The starting design was a nanobody (VHH) modelled against a RiboL-PSP-HEPN domain-containing protein from Rhodobacterales. All structures and effects on binding described here were computational predictions, plausible but unmeasured.

Target: MSLIWLLWPSDLSFIDNPEAWAALVGAFVVWHFTEFKLSEELGSSQVSQNDVRVARELVELHAGQLRGLLKDADLWALINSDRYTEVHSLLNRWKRGTFMFHNKTLNTDLNAFMKQLDALSSKISQDTVPEMVGGQWRTGYKPVSIVSQQEYHRLMSESKSANAIAGNTWVLLDQIVEKIRTKIPEVWDQPVD

Starting nanobody: DVQLVESGGGVVQPGGSLRLSCVASGYTSDTNLDGWYRQAPGKEREKVAHINRRGYTNYADSAKGRFTISRDESKNTVYLQMNSLRPEDTAAYYCRAFNWKYFREYWGQGTLVTVSS

In silico complex, binder last:
């Protein structure tokens, strides 16, 4: 006689049951969290045409000018300003929001790299005074005139700090390029037209 | 645009002192008043002193121990205190500002320093 009553909620006992309400709330929370997490993962895995363009530019910088500046150079020496030209342009575009990944995971890594690059550029601009040498602007920590032993050691210490920031910045860029190899392999597949 | 005005030049006897001033206007966050230069007649312009953004100074060998560069950030002004002046210090003195973003220098019109008996 009560079996018909069990098939459908004409019985309000479900509404009055605390365990039933806790289960409904728990299911809603799990469903909502699952939808949020899936949406986040889909957003983080998508690669746009913008992301291909940004990735290609980063790979070129990694192979060229930024390798020279971040990995190979000793910032103690007077460095040609041309090595900073791409850095200043890139930092300006990044600060204006016109150099970014749409992919959230790659953009998080890009921002960490760009913050370190900005810190390096700022440190050099604050610590050194550019000079025209042989028709080219150069800047570095090495003094051009005799200085006290204390000042010489200070300059060496600051240059070692700058080289460390450059090395750390290089590691971040290198890691982004490795992620680009797996996420955006077409960067290396596209022929030059 | 950055504009620089030097002042404080003049005629002084050997062993005398002068204080040069350079006031900047149109100054941007990318620009630093970073040095004093001089040019004697028939010679190339040469660095006398520089000061980085952190306030550390460096001097040409000819200026060490006699000249002092300093900066007052609140007045956008850089100074050159010149002591124990010699006839060979006779030159037009120029301050320099440098824009790090564009690697571009700016010069004032200069102030003449003459050291003679």

Residues were numbered sequentially along each chain, not by an antibody scheme. The binder's CDR3 supplied an aromatic cluster: W100 lay against target Y84, H88, I124, S125, P130 and T139, F98 against target P130 and W137, and F103 against target S81, Y84 and W137. CDR2 made a more polar patch, with N52, R53 and R54 meeting target Q126 and D127. Binder D34 and H50 rested on V129 in a target loop, and framework K47 formed a salt bridge with target E131. Each mutant was compared with its parent, the best design at that point.

## Mutant 1

F98I+W100N+F103L+E105Y was strongly disfavored by the calculation. The aromatic cluster became two aliphatic side chains and a small amide, and no reliable pose remained. Lost ring surface against target Y84, P130 and W137 was a likely cause, although no single mutation could be blamed.

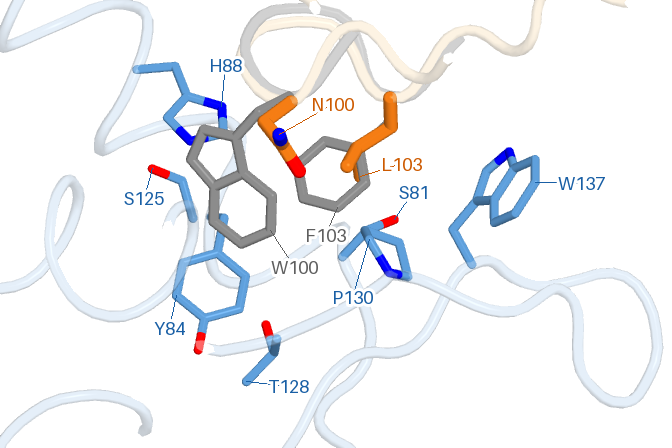
W100N and F103L overlaid on the parent's pose near target Y84, H88, P130 and W137, with old side chains gray, new ones orange and target residues blue. Throughout, dashed lines are the polar contacts of just the one model drawn; only those that persist from model to model count as bonds in the text.

## Mutant 2

D34T+I51L+T57S+F98L ranked level with the parent and was not adopted. Binder T34 still touched target V129, L98 still covered target P130 and W137, and positions 51 and 57 stayed peripheral. Binder R53 gained a hydrogen bond to target S125, while W100 lost contact with target T139. A nonaromatic hydrophobe therefore seemed acceptable at position 98.

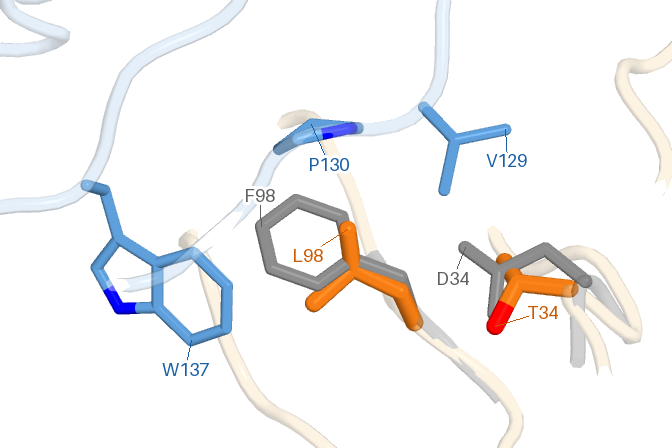
F98L and D34T beside target V129, P130 and W137.

## Mutant 3

D34N+T57D+Y59F+F103R ranked far lower, and the binder could not be placed with confidence. Its F103 had lain against target Y84 and W137, where a flexible, charged arginine was probably a poor substitute for a flat nonpolar ring. The other mutations may have contributed.

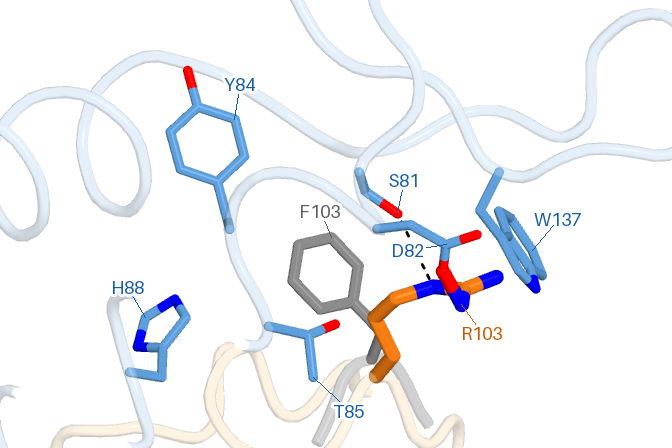
F103R near target S81, Y84 and W137.

## Mutant 4

The calculation strongly disfavored R54E+Y59F+F98N+F103L and gave no dependable pose. Binder R54 had formed a salt bridge with target D127, which glutamate would be expected to repel. Two binder rings that had contacted target W137 were also removed, so both patches may have suffered.

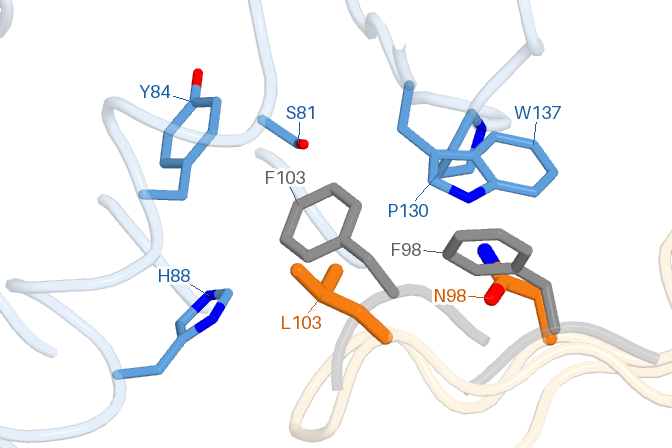
F103L and F98N overlaid on the parent's pose near target Y84, P130 and W137.

## Mutant 5

H50N+I51V+N52H+T57K was computed to be highly unfavorable. Placement became uncertain even with CDR3 intact. In the parent, H50 had rested on target V129 and N52 had hydrogen-bonded to the backbone of target D127. Exchanging ring and amide at these positions plausibly spoiled that fit.

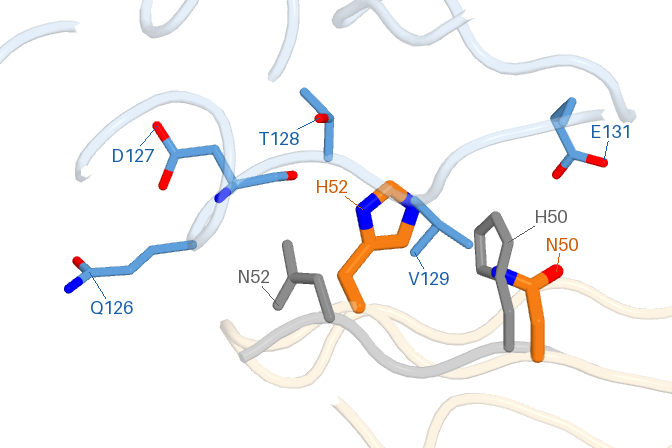
N52H and H50N near target D127, V129 and E131.

## Mutant 6

H50W+W100Q ranked lower, with no well-defined binding mode. Glutamine could hardly replace the broad indole surface of binder W100, while tryptophan at position 50 added bulk beside target V129. Their effects could not be separated.

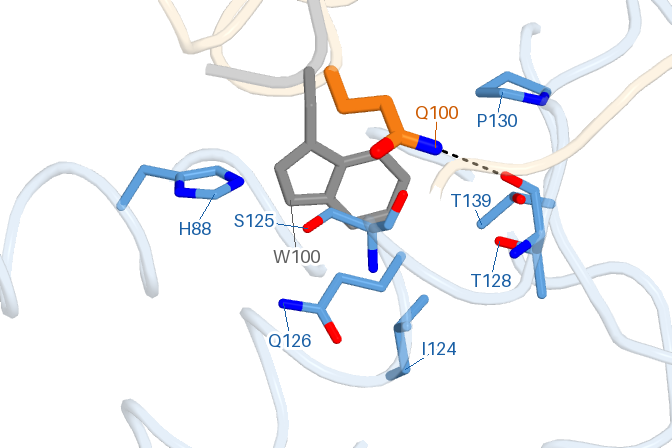
W100Q among target H88, I124, S125, P130 and T139.

## Mutant 7

H50L+R96W+F103A+E105D was heavily disfavored and yielded no trustworthy pose. It removed the binder arginine that had hydrogen-bonded to the backbone of target P130, and shortened two side chains that had reached target W137. Either loss could have mattered, as could the leucine introduced beside target V129.

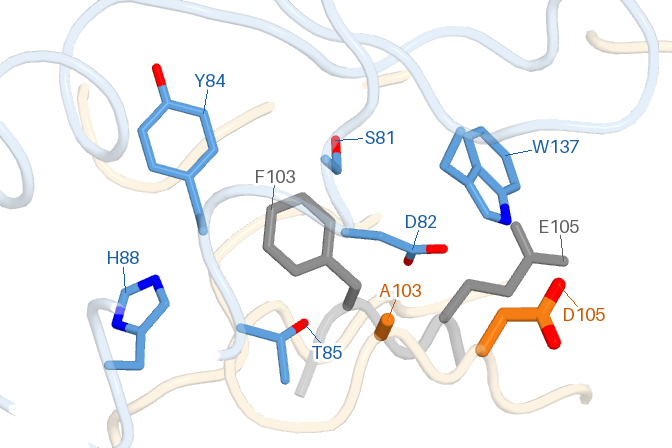
F103A and E105D near target S81, Y84 and W137.

## Mutant 8

Y59F+F98N ranked far below the parent, and its position on the target was unresolved. Binder Y59 had bonded to target S145 through its backbone, which phenylalanine could also do. The likelier cause was thus F98N, which set a polar amide where nonpolar side chains had covered target P130 and W137.

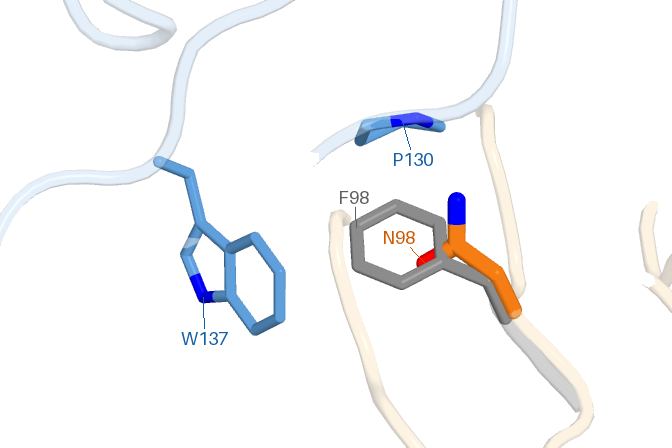
F98N overlaid on the parent's pose beside target P130 and W137.

## Mutant 9

D34N+K101Y was favored by the calculation and became the parent. Binder Y101 kept the backbone hydrogen bond to target H88 and added packing against that histidine, a suitable partner for an aromatic ring. Binder N34 stayed on target V129, while binder N32 and W100 gained hydrogen bonds to target S125 and S121, respectively. The contacts pointed toward tyrosine as the useful change, but it was not tested alone.

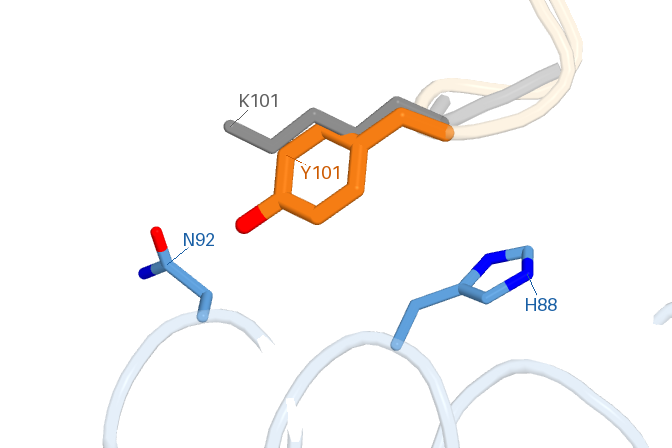
K101Y beside target H88 and N92.

## Mutant 10

Y59F+Y101K was computed to be strongly unfavorable. The restored lysine only grazed target H88 and N92, losing both the packing and the backbone hydrogen bond to H88. Binder position 59 was marginal to target S145 before and after. This again suggested a role for Y101, though a cost from Y59F could not be excluded.

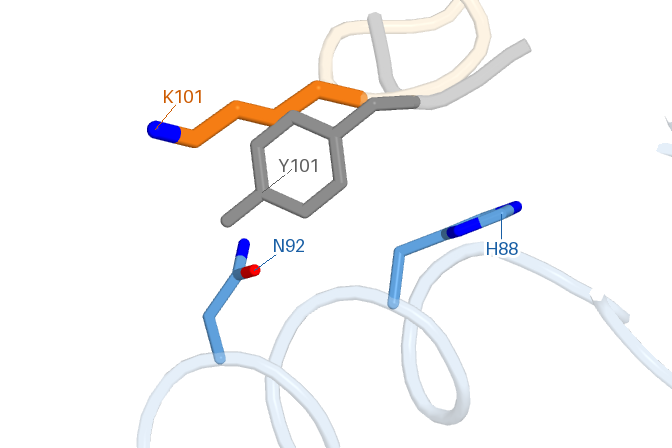
Y101K beside target H88 and N92.

## Mutant 11

N52G+E105S ranked much lower, leaving no credible pose. Glycine removed the binder amide that had engaged target D127, and serine shortened a side chain that had leaned on target W137. One or both contacts probably helped seat the binder.

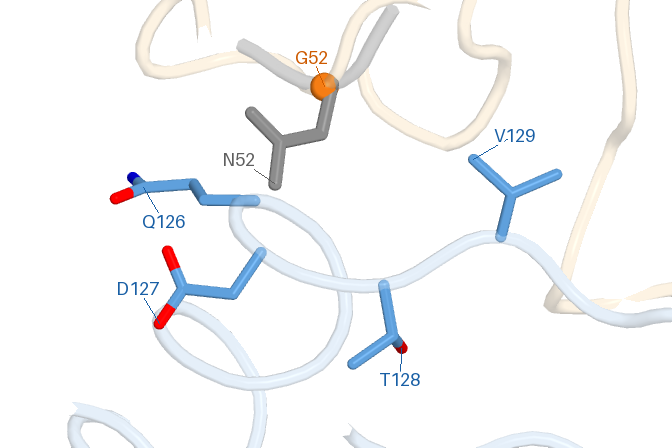
N52G near target Q126, D127, T128 and V129.

## Mutant 12

T31S+N34D+Y56G+Y102G ranked higher and was carried forward as the parent. The restored binder D34 still touched target V129, and the result suggested that N34 was dispensable. Binder positions 31 and 102 had no steady target contact in either design. G56 gave up the tyrosine's packing against target R154 and L155 and merely brushed target E151, while binder N32 lost its hydrogen bond to target S125. These contacts did not explain the improvement.

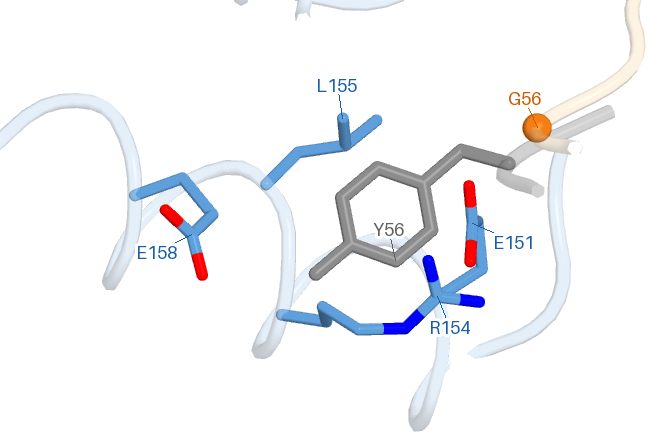
Y56G near target E151, R154, L155 and E158.

## Mutant 13

The calculation ranked N52S+F98V+Y101H+E105K far lower and could not settle on a pose. Smaller side chains replaced those facing target D127, P130 and H88, and a binder charge was reversed beside target W137. Several contacts may have weakened together.

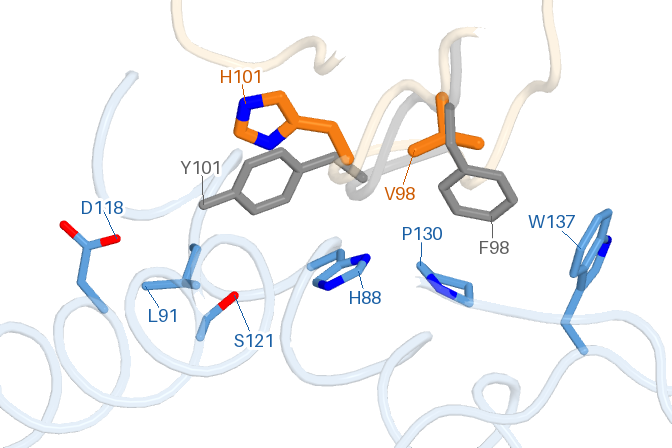
Y101H and F98V overlaid on the parent's pose near target H88, L91, P130 and W137.

## Mutant 14

W100N+F103Y was strongly disfavored, and no convincing complex emerged. Besides its extensive packing, the parent's W100 had hydrogen-bonded to target H88 and S121. Asparagine was probably too small to span this site, although the hydroxyl added at binder position 103 could also have been costly.

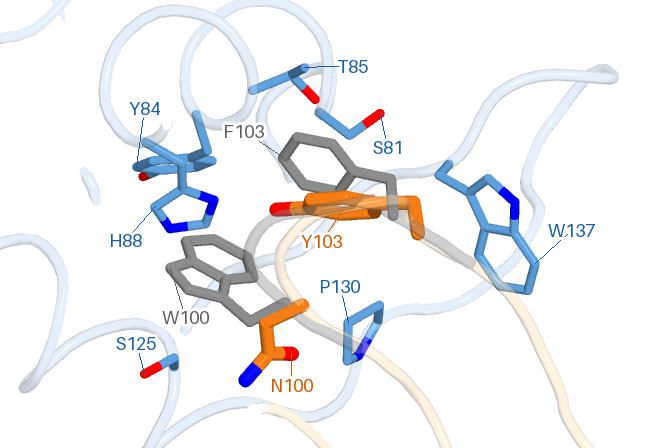
W100N and F103Y near target Y84, H88, P130 and W137.

## Mutant 15

I51T+N52W+R54M+R96K was computed to be very unfavorable. Binder W52 kept a hydrogen bond to the backbone of target D127 and spread onto target T128, V129 and L155. However, M54 lost the salt bridge to target D127 and the hydrogen bond to target Q126, and K96 no longer held the backbone of target P130. Among other shifts, binder W100 lost its packing against that proline. The lost polar anchors apparently outweighed the added surface.

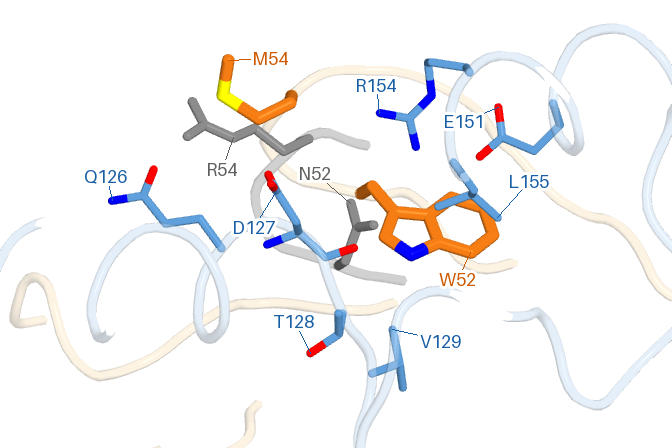
N52W and R54M near target Q126, D127, V129 and L155.

## Final design and target preferences

Mutant 12 was the best design overall, differing from the start by T31S+Y56G+K101Y+Y102G. It ranked far above the starting nanobody, and its interface was predicted with moderate confidence.

Final nanobody: DVQLVESGGGVVQPGGSLRLSCVASGYTSDSNLDGWYRQAPGKEREKVAHINRRGGTNYADSAKGRFTISRDESKNTVYLQMNSLRPEDTAAYYCRAFNWYGFREYWGQGTLVTVSS

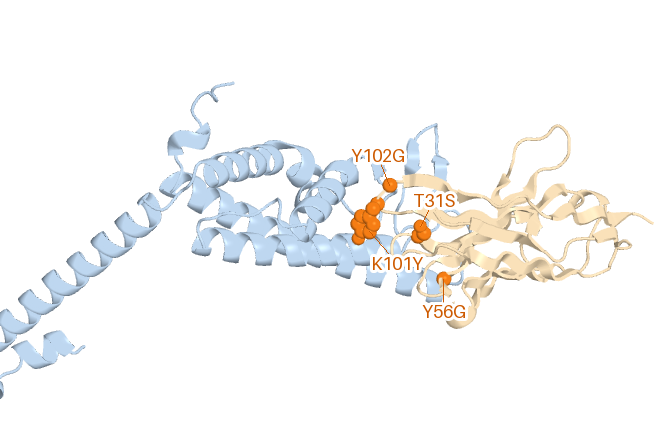
The final complex, with the target pale blue, the binder pale orange and side chains differing from the start shown as orange spheres.

The predictions favored an aromatic CDR3 over target Y84, H88, P130 and W137: tryptophan at binder position 100, tyrosine at 101, phenylalanine at 103, and a sizeable hydrophobe at 98, where leucine appeared tolerable in place of phenylalanine. They also favored keeping the surrounding anchors, with binder N52 and R54 at target D127, R96 at the backbone of target P130, H50 on target V129 and E105 on target W137. Binder position 34 accepted several small polar residues, and positions 56 and 102 needed no aromatic ring.

Because mutations always came in groups, these preferences remained inferences. The changes to avoid, as predicted, were shrinking W100, putting small polar or charged residues into the aromatic cluster, removing or reversing the charge of R54, and trading polar anchors for extra bulk.